The binder covers a surface formed by a β-strand, an adjoining loop and parts of the nearby helices of a putative synaptobrevin/VAMP-like protein from the tick Ixodes ricinus. Charged, polar and aromatic side chains lie close together there.

Target sequence: MGPIEYVAVARGTVVLVSHQETGAHFDYLVEDVLRDIPTGAEFKTTRPRGGFTFHLLVGGDLVFVCATSPDASLHVAFQCLAQVKERFLLGSLPVRAQVAEQHELDRDFGSVAAEIMSRCNEGQSKES

The starting design is a minibinder of 63 residues: NKMYIELKLPDGTYLEIDIEAKENEDGEPELYFKSNDPDLDKEDLEEILKEYGFASELARLAQ

A model of the two together, with the target as the first chain:
Amino acid sequence: MGPIEYVAVARGTVVLVSHQETGAHFDYLVEDVLRDIPTGAEFKTTRPRGGFTFHLLVGGDLVFVCATSPDASLHVAFQCLAQVKERFLLGSLPVRAQVAEQHELDRDFGSVAAEIMSRCNEGQSKES
Amino acid sequence: NKMYIELKLPDGTYLEIDIEAKENEDGEPELYFKSNDPDLDKEDLEEILKEYGFASELARLAQ
């Protein structure tokens, strides 16, 4: 089991796509976290919520989110988010993200998010 | 850590800030700051964070 348990892409407070490996109720927690995020700048930040650490890579109108156990490496989490951001921005999804409803992009990006999450978790295990 | 922030500064370097809210000896909430720049004190870090739009987040953390 790797440290990253949840990955999402949001527009403001609207979660457009998410993937999770456990049955925990991440959507409620992430929406609460997203309400507190300032707009207008690019930055990285963390927020403890519900026994997890939420990592946010904020850029423009989009927020790239993952949730980890509290002891997870900040470097691993933010490298995962950089890969999610890179893949999300490559195609036409950024245009659709401007108008997509909650979870509308799950079918379009969910498997990609899952693959990146798995790869980032596995890479940490191979280094040990 | 209660809140971590990484900002890209105008000179191209990165400022990493860890913030924790604790009650001081008098039972009053107080913010404790650590950063990767030892020359910046609490007042400097608060001013920078306010310029980047974190004023309300700092106020909420201090409650």

All structures and changes in binding described here come from computation, not from measurement.

The first candidate combines Asn1→Lys and Glu6→Met, and predicted binding is essentially unchanged. The positions lie in the binder's opening loop and first strand. Neither version can be placed reliably on the target, so there are no contacts to compare, and the starting design remains the running best.

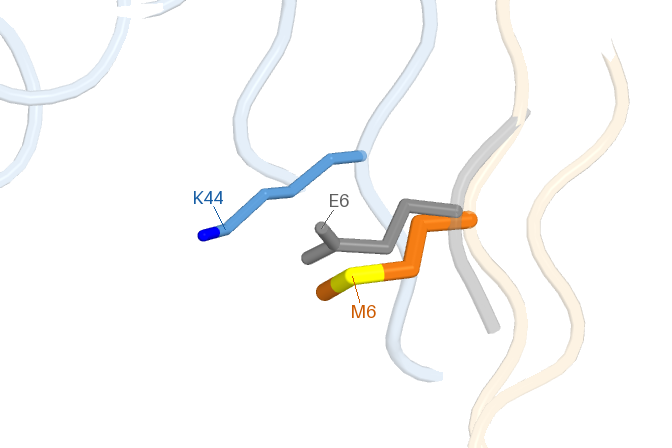
Binder Glu6→Met is shown near target Lys44, with the old side chain in gray, the new one in orange and the target residue in blue. Throughout, dashed lines are the polar contacts of just the one model drawn; the text goes by what most predictions agree on, which may be fewer bonds.

With Ile5→Val, in the first strand, predicted binding is far stronger. The binder now takes a defined position, in which Val5 only grazes target Lys44 and Thr45. Such light contact hardly explains the gain, although valine, which favors strands as isoleucine does but is one carbon smaller, may let the strand settle against the target. This candidate becomes the running best.

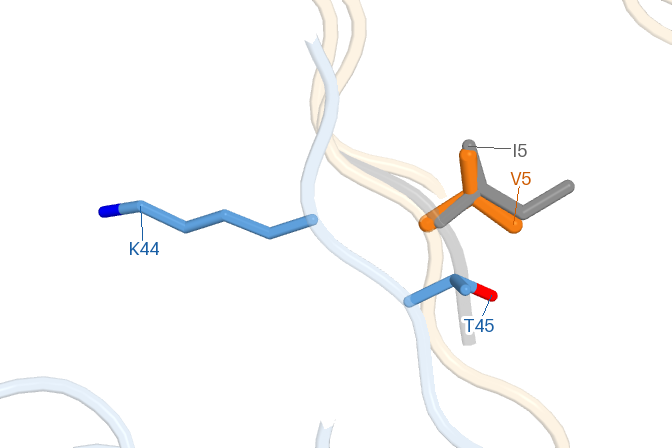
Binder Ile5→Val is shown with target Lys44 and Thr45.

Lys2→Asp, in the same strand, leaves predicted affinity about level. Lysine brushes target Thr46 and Pro48, and aspartate only Pro48. The position seems too peripheral for a charge reversal to matter, and Lys2 stays.

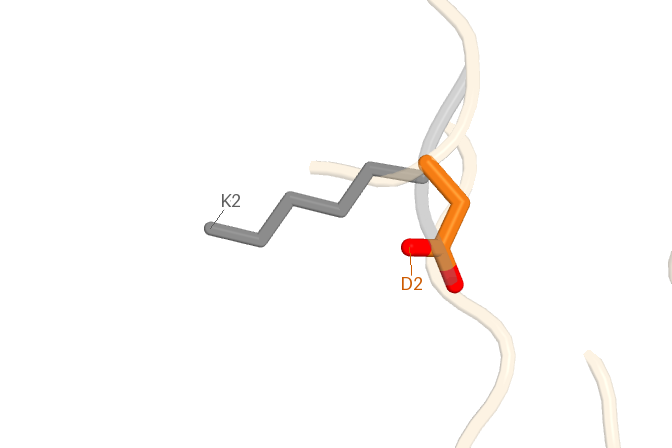
Binder Lys2→Asp is shown, with no target residue close enough to draw.

Met3→Arg together with Phe54→Trp gives a far poorer predicted binder. In the running best, Met3 of the first strand lightly touches target Thr45, Thr46 and Arg47, while Phe54 of the second helix rests against target Pro38, Phe43, Thr45 and Arg47. The candidate has no dependable placement and is dropped. A positive charge near Arg47 or an oversized ring could each be responsible.

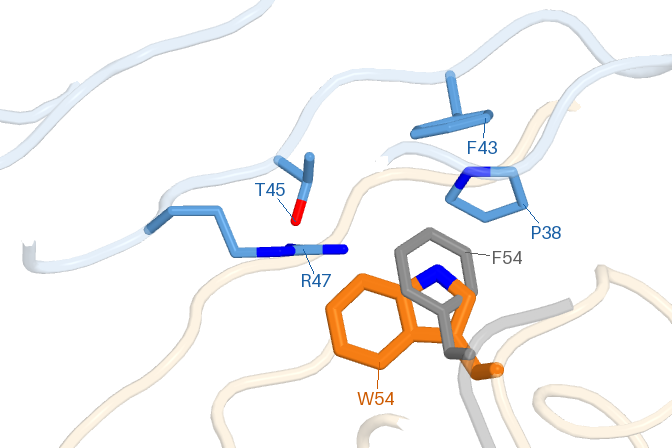
Binder Phe54→Trp is shown with target Pro38, Phe43, Thr45 and Arg47.

On substituting Tyr4→Trp in the first strand, predicted affinity rises. Tyrosine lies against target Leu74 and Phe78 and makes backbone hydrogen bonds with Thr45 and Thr46. Tryptophan loses the bonding to Thr46 but keeps the rest and also packs against target Lys44, Thr45 and Thr46, so its broader ring probably spans strand and helix more fully.

Elsewhere, binder Val5 gains packing with target Phe43 and Thr45, and binder Leu7 with Phe43, while binder Phe54 leaves Thr45. Target Arg49 loses both a salt bridge with binder Glu57 and its closeness to the like charge of binder Arg60. Trp4 is carried forward.

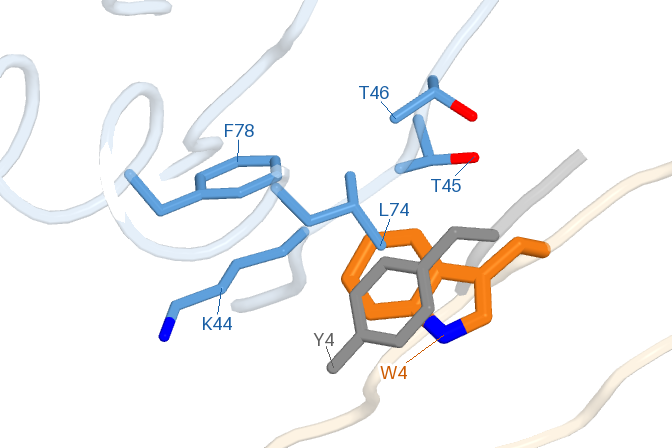
Binder Tyr4→Trp is shown with target Lys44, Thr45, Thr46, Leu74 and Phe78.

Glu57→Tyr, in the second helix, greatly reduces predicted binding. Glutamate forms a salt bridge with target Arg47, though it also sits near the negative target Asp36. Tyrosine contacts both but carries no charge. The salt bridge appears to be worth more than the new packing and the relief from repulsion, and Glu57 is retained.

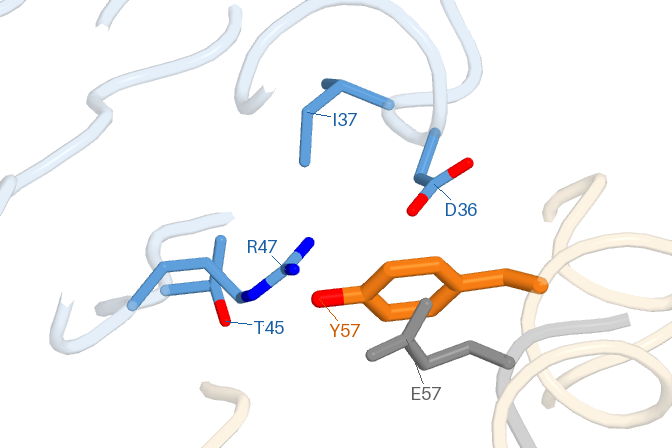
Binder Glu57→Tyr is shown with target Asp36, Ile37, Thr45 and Arg47.

When Met3→Leu is paired with Phe54→Tyr, predicted binding is far weaker. Beforehand, Met3 grazes target Arg47 and Phe54 lies against target Pro38 and Phe43; afterwards, the binder's position is uncertain. A hydroxyl may be poorly tolerated on that nonpolar patch, but the branched leucine could also be at fault. Neither is kept.

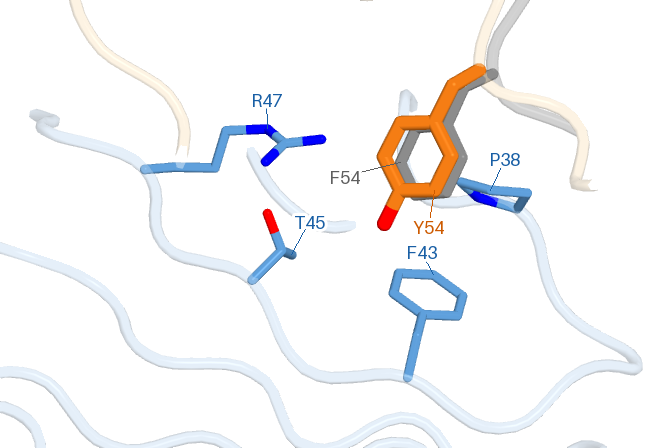
Binder Phe54→Tyr is shown with target Pro38, Phe43, Thr45 and Arg47.

Lys2→Ser makes no appreciable difference to predicted binding. Neither side chain holds a lasting contact with the target, and the running best stands.

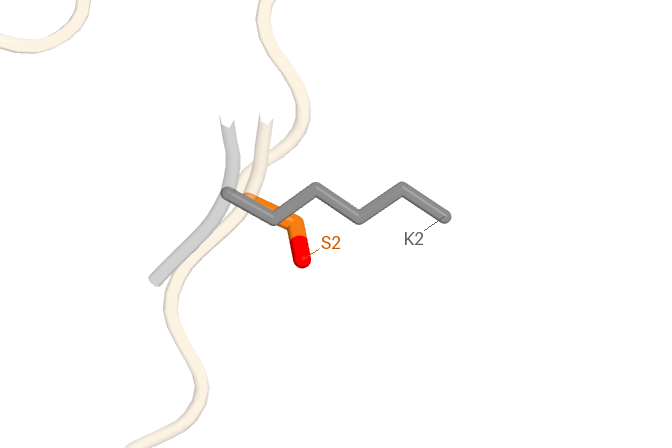
Binder Lys2→Ser is shown, with no target residue in drawing range.

After Asp39→Lys, predicted affinity is much the same. This binder loop position does not engage the target with either charge, and the substitution is set aside.

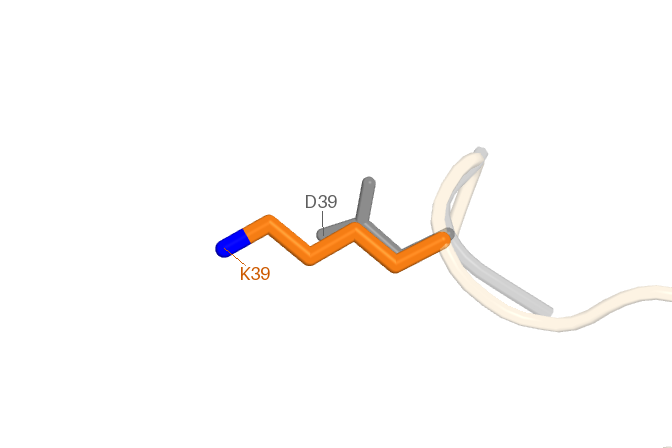
Binder Asp39→Lys is shown without any nearby target residue.

Combining Lys2→Ser with Leu61→Met, in the second helix, yields a better predicted binder. Neither position touches the target consistently, before or after, so the contacts do not explain the gain. Because Lys2→Ser alone is neutral, Met61 probably contributes, by itself or together with Ser2. Both enter the running best.

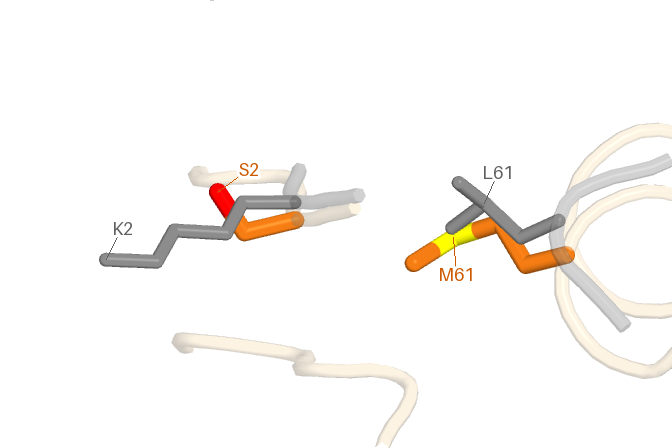
Binder Lys2→Ser and Leu61→Met are shown, with no target residue close enough to draw.

With Ser35→Thr, in the third strand, predicted binding holds steady. Serine has no persistent contact with the target and the added methyl group creates none, so Ser35 stays.

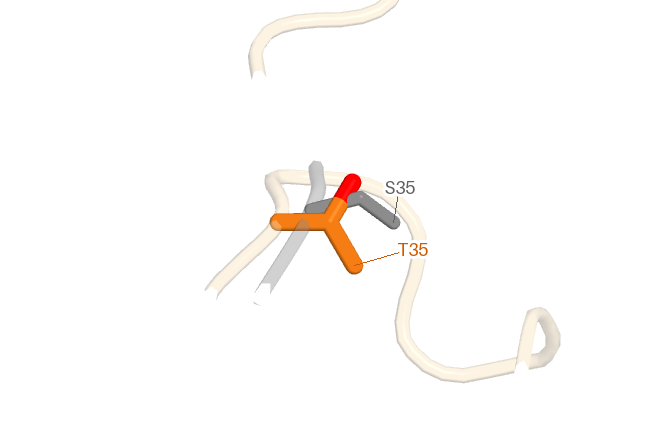
Binder Ser35→Thr is shown, with no target residue in drawing range.

For Glu47→Ala with Glu57→Leu, predicted affinity falls sharply. Binder position 47, in the first helix, stays off the interface in both forms. At position 57, the salt bridge to target Arg47 gives way to a leucine lying against target Asp36. Binder Trp4 gains a main-chain hydrogen bond with target Thr46, while binder Lys8 stops packing against target Glu42. The lost salt bridge is the likelier cause, though this pair does not isolate it, and both substitutions are discarded.

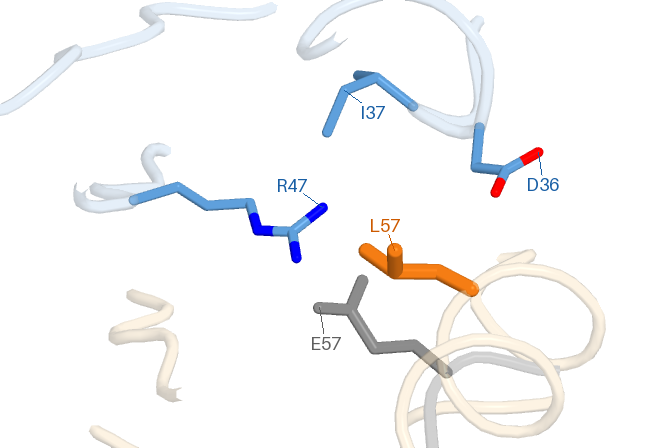
Binder Glu57→Leu is shown with target Asp36, Ile37 and Arg47.

The candidate carrying Met3→Phe and Glu57→Leu is a poorer predicted binder. Met3 rests on target Arg47, and phenylalanine extends that contact to target Thr45, but Leu57 only brushes the arginine with which glutamate pairs. The extra packing apparently cannot replace the charge pair, and the running best is unchanged.

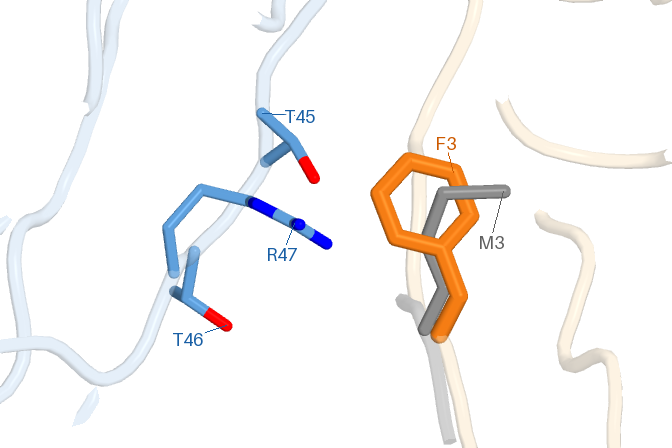
Binder Met3→Phe is shown with target Thr45, Thr46 and Arg47.

With Met3→Phe and Glu47→Ala, predicted binding is reduced. Phenylalanine lies against target Arg47 as methionine does, and binder position 47 again makes no stable contact. The contacts offer no clear explanation; a rigid ring may fit less well, or the alanine may act indirectly. Neither is adopted.

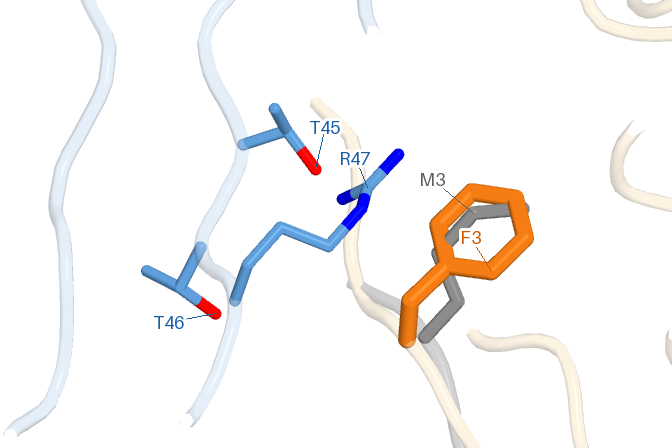
Binder Met3→Phe is shown beside target Thr45, Thr46 and Arg47.

Glu57→Leu alone makes predicted binding far weaker. Leucine trades the salt bridge with target Arg47 for contact with target Asp36. Binder Trp4 gains a main-chain hydrogen bond with target Thr46, but binder Lys8 loses its main-chain hydrogen bond, packing and salt bridge with target Glu42. Taken with the tyrosine result, this suggests that position 57 needs its negative charge, and Glu57 stays. Why the penalty is milder alongside Met3→Phe is uncertain.

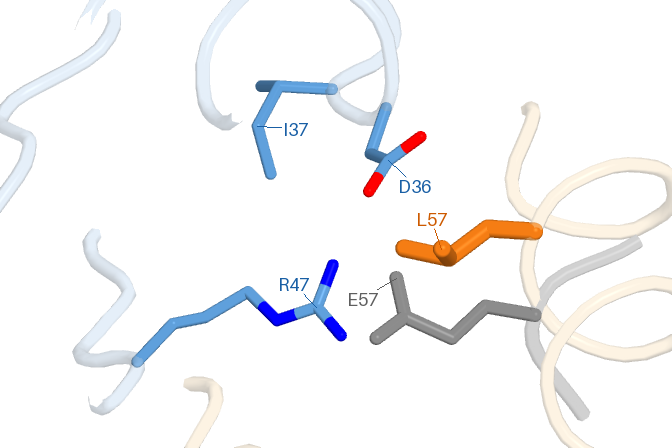
Binder Glu57→Leu is shown beside target Asp36, Ile37 and Arg47.

Met3→Tyr lowers predicted affinity steeply. Both side chains rest on target Arg47, so the contacts alone do not account for the drop. Every candidate with an aromatic residue here fares worse, which suggests that slender, flexible methionine fits better beside the long arginine side chain. Met3 is retained.

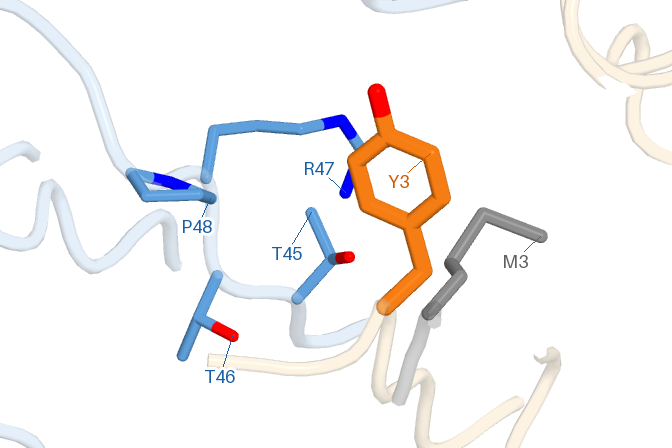
Binder Met3→Tyr is shown with target Thr45, Thr46, Arg47 and Pro48.

Ile19→Val, in the second strand, leaves predicted binding about where it is. Neither residue makes a sustained contact with the target, and the substitution is not carried forward.

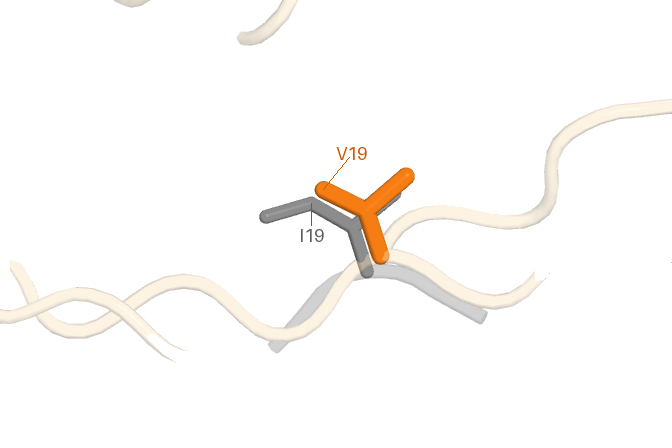
Binder Ile19→Val is shown without any nearby target residue.

The best design overall carries Lys2→Ser, Tyr4→Trp, Ile5→Val and Leu61→Met. It is a far better predicted binder than the starting design, and its interface is modelled with confidence.

Its sequence is: NSMWVELKLPDGTYLEIDIEAKENEDGEPELYFKSNDPDLDKEDLEEILKEYGFASELARMAQ

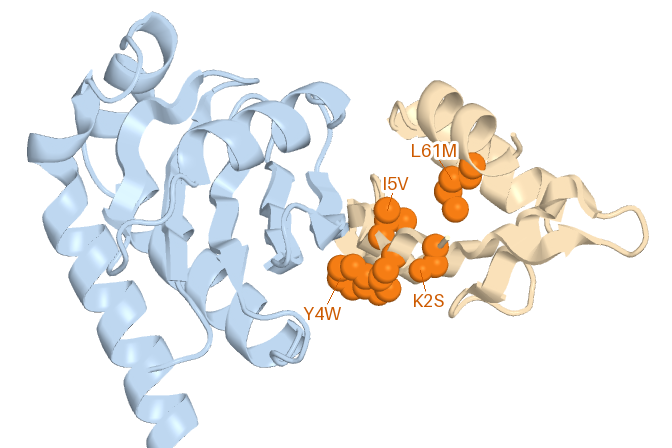
The whole final complex is shown with the target in pale blue, the binder in pale orange and the side chains that differ from the start as orange spheres.

Against this target, the predictions favor a binder strand laid along the target strand from Glu42 to Arg47. On that binder strand, they prefer tryptophan to tyrosine at position 4, where it covers target Lys44, Thr45, Thr46 and Phe78, and valine to isoleucine at position 5. Binder Glu6 and Lys8 pair with target Lys44 and Glu42, respectively, through main-chain hydrogen bonds and complementary charges, and binder Leu7 lies against target Phe43, although no candidate tests these three singly. From the binder's helices, Tyr52, which is never varied, meets target Ala41, and Phe54 sets a nonpolar ring against target Pro38 and Phe43. Target Arg47 is best served by a flexible methionine at binder position 3 and a glutamate at position 57.

The predictions disfavor replacing that glutamate with an uncharged, hydrophobic side chain or placing an aromatic ring at position 3. Larger or more polar rings at position 54 also look unfavorable, though they appear only alongside changes at position 3. Single substitutions away from the interface make little difference, but Met61 together with Ser2 is favored for reasons the contacts do not reveal.